The site on large ribosomal subunit protein uL13, a bacterial protein, poses a problem of mixed chemistry. Leucines, valines and methionines lie among lysines, arginines and exposed backbone groups, so a binder has to cover greasy surface without stranding the polar atoms beside it.

The target sequence is: MTTIERQTHKLDATDQILGRLATKIATLLRGRHKSSFVYHQDCGDAVIIANAKAIKVTGKKLAQKTYYRHSGYPGNLKEITLETMLEKHPDRVITLAVRNMLPKNRLRQHWMKRLTFKNDSNG

The starting design is a helical minibinder of 78 residues: DEEDEEEVEKIVERLLEIAEKDKKEYKKAAKEVAKEYELDGLLEELEEFDENSEDAEVDIKIFTLVIGEFINFKLENQ

This is the structural model for those sequences.
């Protein structure tokens, strides 16, 4: 019987760059950081993300790009930057980024289940 | 690299312009970009994207942000 020891990693997203953090998360979820890594066995760890709202992106221009949300809407235009999406939906942004870093196979769904976010207060 | 950042900015701007006109056209264009840059995970999510949902505009912004970030990431690692 193969015994798989899973660790839980708590990572702080504050001022972390999305692509680089997603790469680190994916490595931990796959278990690729372990010397016992075997590609056909799920040896990955759990990852808990704290302060997901403070995540950053690689380029300042990318984060500041404005999405205009009106088509003929009168009144006060409210510009919404892509950076605002990091504040409003950080868990979805990080989850999508991590999913993009993981290989397409049957294990990916199991890896993604072990990614959680602390900002829900119930861990 | 300034040239890489400019390329990513143009792609993101183009996608957002398309999205303002037609969410179905955005889905098609975003999938083409994901294919071009080999963003397989994003392509899978875009295939399941419902452009008619209540959350479509939020989803579009999230997709576009992540697409841009990963194009930067791909260009950085060449």
């Amino acid at each position: 019987m193969t015994t798989i020891e899973r660790q839980t990693h708590k990572l702080d997203a504050t001022d972390q760059i999305l692509g680089r953090l997603a790469t680190k998360i994916a490595t931990l979820l796959r278990g690729r950081h372990k010397s016992s890594f075997v590609y056909h066995q799920d040896c990955g760890d759990a990852v808990i993300i704290a302060n997901a709202k403070a995540i950053k992106v690689t380029g300042k221009k990318l984060a500041q790009k404005t999405y205009y949300r009106h088509s003929g809407y009168p009144g006060n235009l409210k510009e919404i930057t892509l950076e605002t999406m990091l504040e409003k939906h950080p868990d979805r942004v990080i989850t999508l980024a991590v999913r993009n870093m993981l290989p397409k196979n049957r294990l990916r769904q199991h890896w993604m289940k072990r990614l959680t976010f602390k900002n829900d207060s119930n861990g | 690299d300034e040239e890489d950042e400019e390329e990513v900015e143009k792609i993101v701007e183009r996608l957002l312009e398309i999205a303002e006109k037609d969410k179905k056209e955005y889905k098609k264009a975003a999938k083409e970009v994901a294919k071009e840059y080999e963003l397989d995970g994003l392509l899978e999510e875009l295939e399941e994207f419902d452009e008619n949902s209540e959350d479509a505009e939020v989803d579009i912004k999230i997709f576009t942000l992540v697409i841009g970030e990963f194009i930067n990431f791909k260009l950085e690692n060449q």

None of these binders has been made or assayed; structures and outcomes alike are computed. Each round makes one or more swaps in the binder and is compared with the reference, the best design up to that point.

## Round 1: E69R+F73I

In the predictions, E69R+F73I appears to compromise binding severely. In the reference, binder E69 on helix 4 hydrogen bonds to the backbone of target G19 and T58, while binder F73 rests against G19. The variant cannot be placed reliably. Arginine probably cannot replace glutamate as a hydrogen bond acceptor, but the two swaps are not separated.

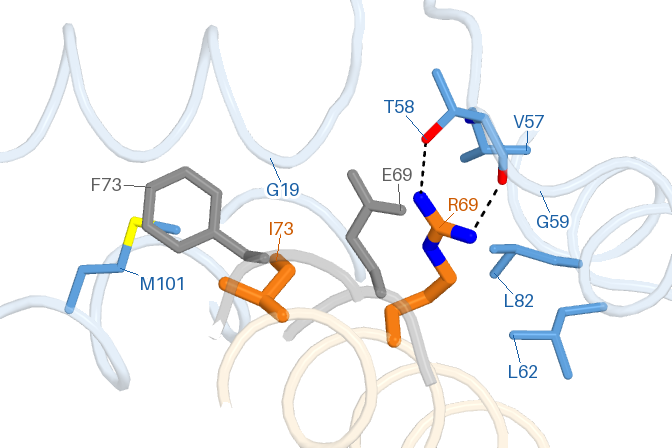
E69R+F73I near target G19, V57 and T58, with old side chains gray, new ones orange and target residues blue. Here and below, any dashes link polar atoms that lie close in one sampled model; the discussion ignores those that don't recur across predictions.

## Round 2: L65R

Introduced into the reference, L65R produces a large loss in predicted binding. Binder L65, on helix 4, sits among target V57, L62, L82, L86 and V93. With arginine there, no convincing complex emerges, most likely because this hydrophobic cluster offers a buried charge no partner.

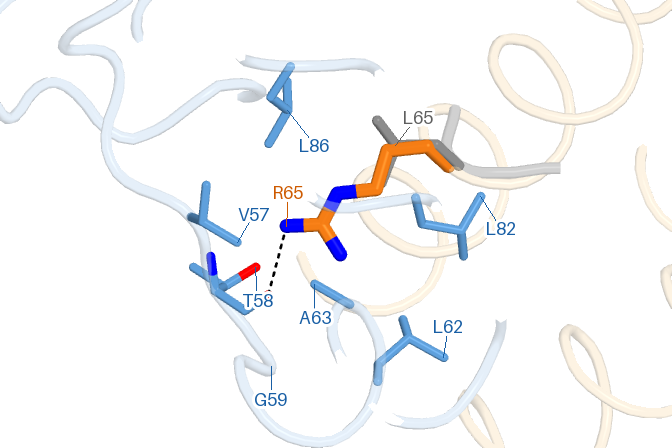
L65R among target V57, L62, L82 and L86.

## Round 3: A19F+F70W

The A19F+F70W variant is predicted to bind far less tightly than the reference. Binder A19, on helix 1, has no consistent target contact, whereas F70 on helix 4 lies against target A97, N100 and M101. Both swaps add bulk, so crowding is plausible, but the variant's placement is too uncertain to show it.

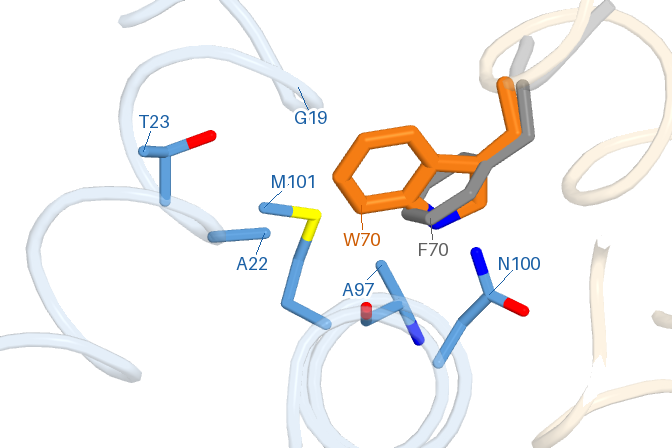
F70W beside target A97, N100 and M101.

## Round 4: D59N+G68F

As modelled, D59N+G68F appears to weaken binding greatly. Binder D59 forms a salt bridge with target R92, and binder G68 just grazes target L62. The swaps remove a charge from helix 4 and add a ring where there was no side chain. Either could explain why the variant finds no dependable orientation.

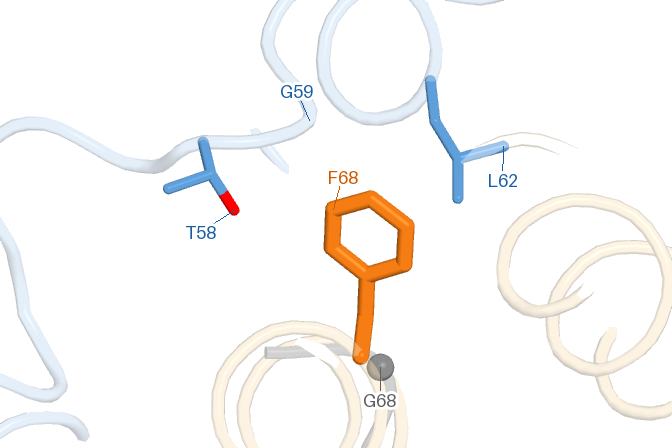
G68F near target T58, G59 and L62.

## Round 5: E9Y

Placed in the reference, E9Y produces no net change in predicted binding. The glutamate, on helix 1, only brushes target K61 and K65, while tyrosine lies against both. Covering flexible lysines may simply be worth little, and the swap is not kept.

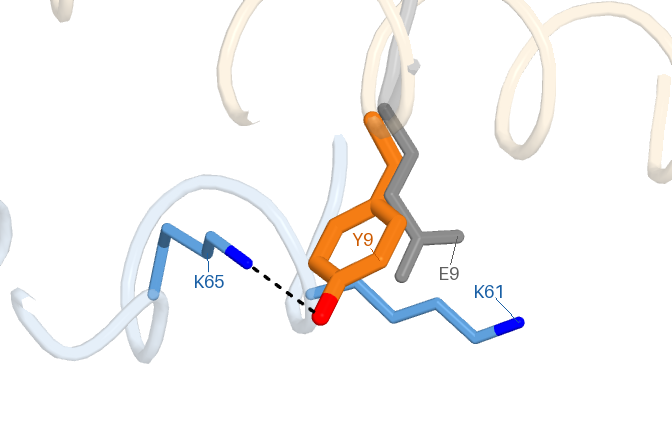
E9Y beside target K61 and K65.

## Round 6: D59P

The complex with the D59P variant is computed to be weaker than the reference complex. Proline cannot make the aspartate's salt bridge to target R92, and it may also disturb helix 4. With no trustworthy arrangement for the variant, both remain inferences, although both losing designs altered here give up the negative charge.

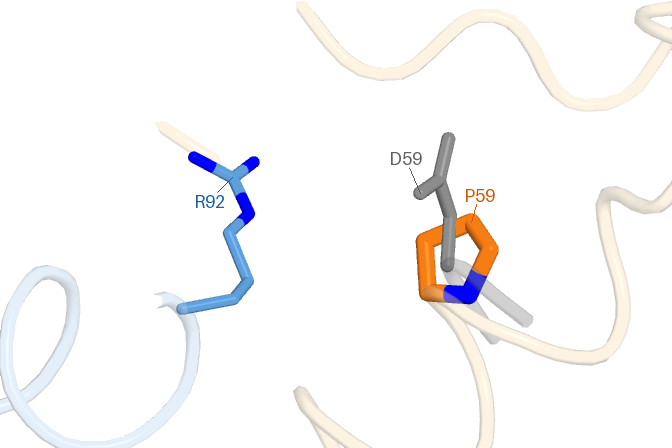
D59P opposite target R92.

## Round 7: E13D

In the calculations, E13D appears to compromise binding. On helix 1, the shorter aspartate keeps the salt bridge to target K65 and adds packing against it, while binder V58 picks up target M85. These contacts do not explain the loss.

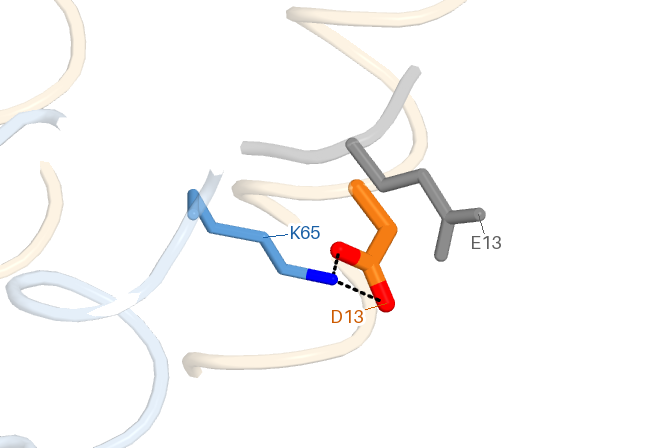
E13D next to target K65.

## Round 8: L42T

Introduced into the reference, L42T produces a gain in predicted binding. The leucine, on helix 3, touches target L96 and N100 and hydrogen bonds to N100 through its backbone. Threonine gives up the packing, keeps the backbone bond and adds a side-chain bond to N100. Pairing a hydroxyl with that amide seems to outweigh the lost contacts, which include those between binder E69 and target G19. This variant becomes the reference.

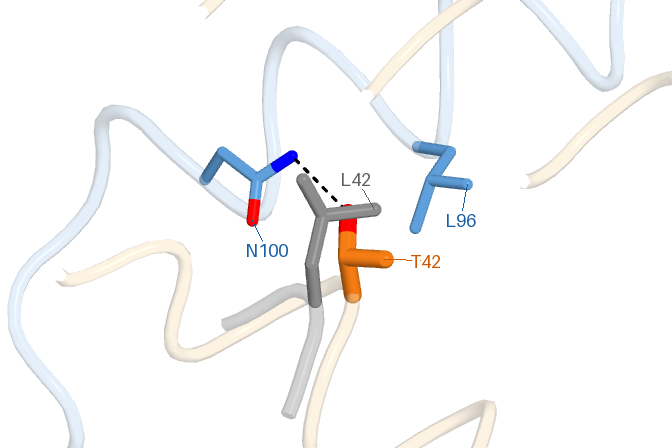
L42T with target L96 and N100.

## Round 9: K61M

The K61M variant is expected to bind more tightly than the reference. The binder's lysine, on helix 4, lies against target Y67, L82 and M85. Methionine keeps all three and adds I80, presumably suiting this largely nonpolar patch by offering similar reach without a charge. On helix 1, binder A19 and E20 also come onto target Y67. K61M is carried forward with L42T.

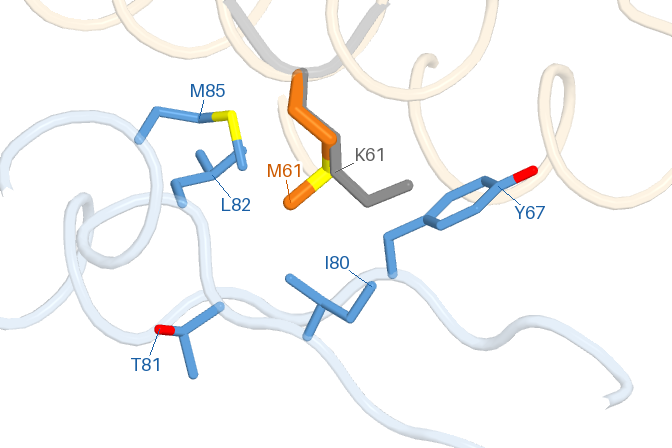
K61M against target Y67, I80, L82 and M85.

## Round 10: E44Q+M61E

By computation, E44Q+M61E appears to impair binding. Binder E44, on helix 3, forms salt bridges with target R99, K104 and R108, whereas glutamine manages only a hydrogen bond to R108. Binder E61 leaves target Y67, L82 and M85 to pair with R69 and K78, and the binder shifts on the target. The new ion pairs apparently do not repay the losses, though neither swap can be blamed alone.

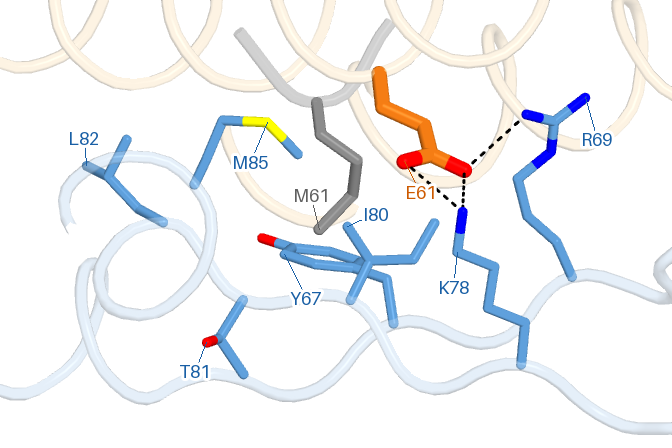
M61E with target Y67, R69, K78 and I80.

## Round 11: M61Q

Made in the reference, M61Q produces a loss in modelled binding. Glutamine still meets target Y67, L82 and M85 but, like the original lysine, misses I80. Since it is close to methionine in size, the likely drawback is its polar tip.

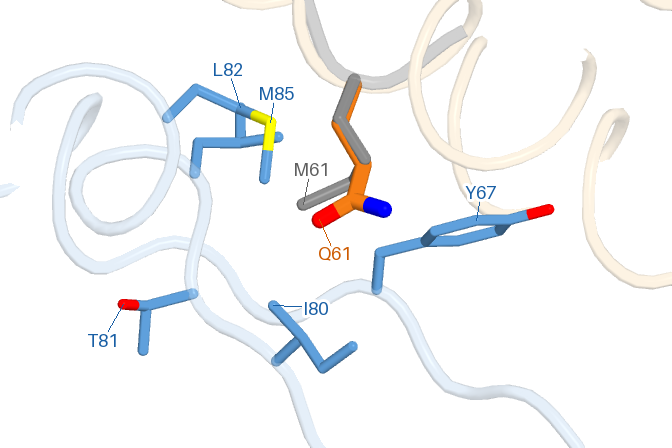
M61Q near target Y67, I80, L82 and M85.

## Round 12: L65M

The L65M variant is predicted to hold the target less tightly than the reference does. Methionine keeps the leucine's contacts with target V57, L82 and L86, but trades V93 for M85. Hydrophobicity alone seems insufficient here, and the branched, less flexible leucine probably fits the hollow better.

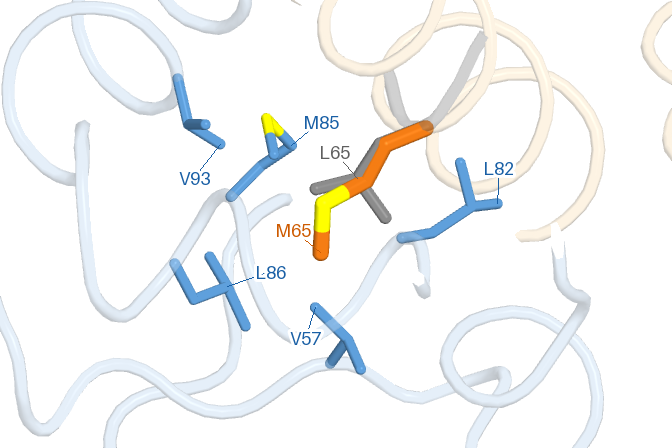
L65M among target V57, L82, M85, L86 and V93.

## Round 13: L39F

In the models, L39F appears to compromise binding badly. Binder L39 sits in a loop and hardly reaches target N100. Phenylalanine makes fuller contact with it, and binder E76 gains a salt bridge to target R20. However, binder E9 and V12 lose their packing on target K65, and binder L16 loses target L82, suggesting that the loop influences how helix 1 sits.

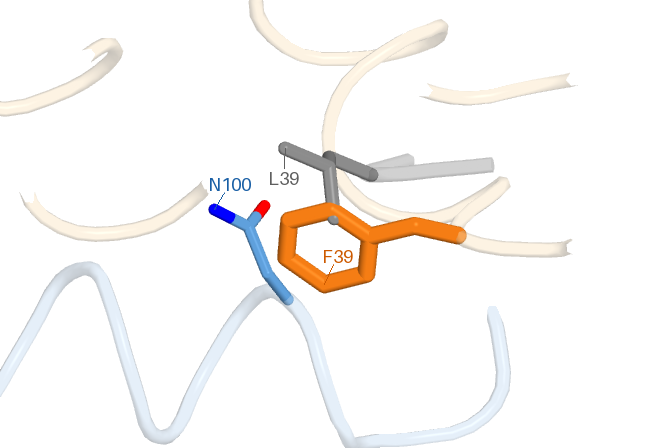
L39F beside target N100.

## Round 14: E69Y

Introduced into the reference, E69Y produces a steep loss in predicted binding. Tyrosine still touches target L18 and V57 and hydrogen bonds to T58, but the glutamate's bonds to the backbone of G19 and T58 disappear. Helix 1 contacts rearrange too. A single hydroxyl on a bulky ring probably cannot satisfy that backbone as a carboxylate does.

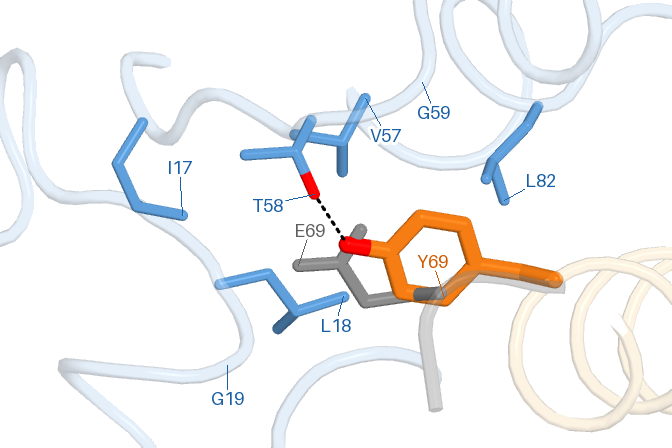
E69Y with target L18, G19, V57 and T58.

## Round 15: L39T

The complex with the L39T variant is computed to be much weaker than the reference complex. Threonine, like leucine, only skims target N100, yet the same helix 1 contacts vanish as with phenylalanine. Since a larger and a smaller residue fare alike, leucine may be supporting the binder's own fold.

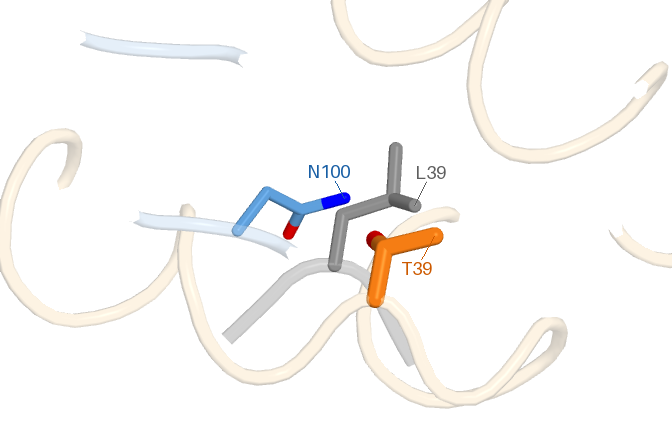
L39T beside target N100.

## Round 16: L16K

As predicted here, L16K appears to reduce binding sharply. Binder L16, on helix 1, spans target K65, Y67 and L82. Lysine retains only Y67, and binder A19 and E20 come off that ring. A positive charge is probably unwelcome between a target lysine and nonpolar surface.

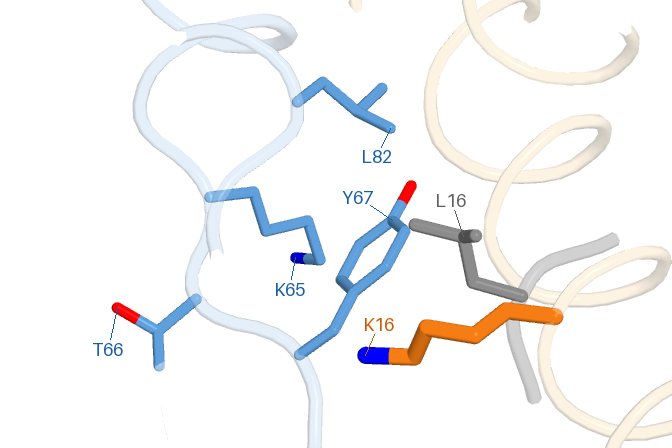
L16K near target K65, Y67 and L82.

## Round 17: E13N+F70M

Added to the reference, E13N+F70M produces a gain in predicted binding. By now binder E13 makes only glancing contact with target K65, whereas asparagine lies against it and forms a hydrogen bond. Binder M70 meets the same target residues as the phenylalanine, A97, N100 and M101, perhaps adapting to them more easily. Binder V66 also gains target V93. The credit cannot be divided, and both swaps enter the reference.

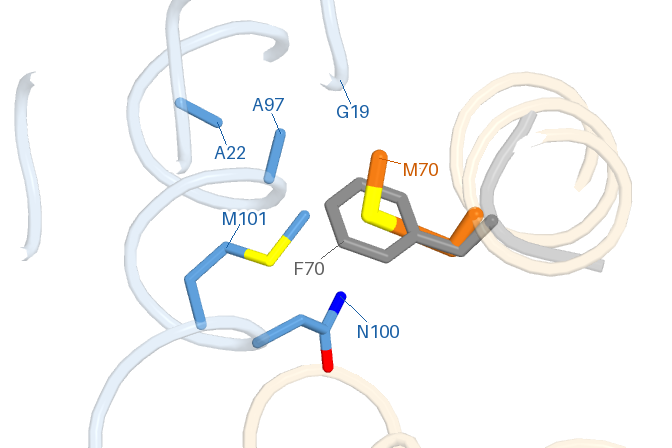
F70M against target A97, N100 and M101.

## Round 18: L16Q+L65E

The L16Q+L65E variant is expected to bind far less tightly than the reference. Binder Q16 hydrogen bonds to target Y67 but loses L82. Binder E65 touches target V57 and L82, giving up L62, L86 and V93. Putting a carboxylate in that hydrophobic cluster is probably costly, though both swaps may contribute.

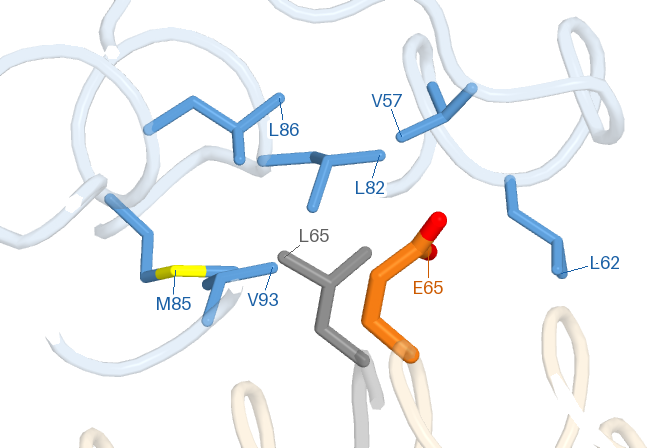
L65E among target V57, L62, L82, L86 and V93.

## The best design and what the target wants

The best design comes from round 17 and carries E13N+L42T+K61M+F70M. It is predicted to bind far better than the start, with a confidently modelled interface.

Its sequence is: DEEDEEEVEKIVNRLLEIAEKDKKEYKKAAKEVAKEYELDGTLEELEEFDENSEDAEVDIMIFTLVIGEMINFKLENQ

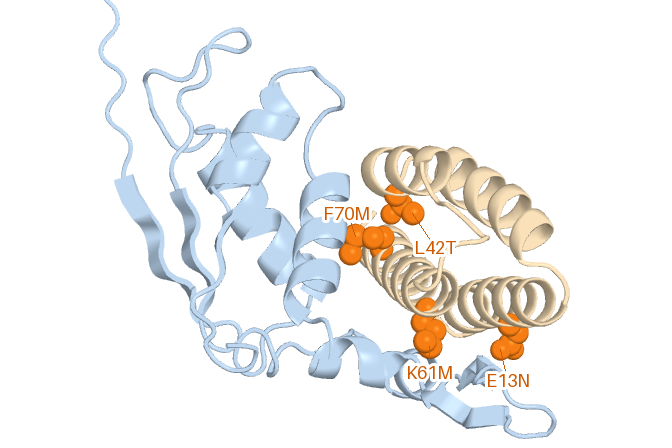
The whole final complex, with the target pale blue, the binder pale orange and side chains that differ from the start as orange spheres.

The predictions favor a binder that lays a nonpolar face of helix 4 across the target's hydrophobic surface. Binder position 65 does best with leucine against target L82, L86 and V93, and position 61 with methionine reaching target Y67 and I80. Binder I62, F63 and V66 extend that face but were never varied. From helix 1, binder L16 covers target Y67 and L82.

Around this core, the models favor closely matched polar groups: glutamate at binder 69 for the backbone of target G19 and T58, and threonine at binder 42 for target N100. Acids at binder 44, 45 and 59 face the target's arginines, although the value of each charge is not isolated. Binder N13 and M70 are supported only as a pair.

The predictions argue against charge at binder 16 or 65, a polar tip at 61, tyrosine at 69 and proline at 59. They also favor keeping binder L39, which appears to matter much more than its slight contact with the target would suggest.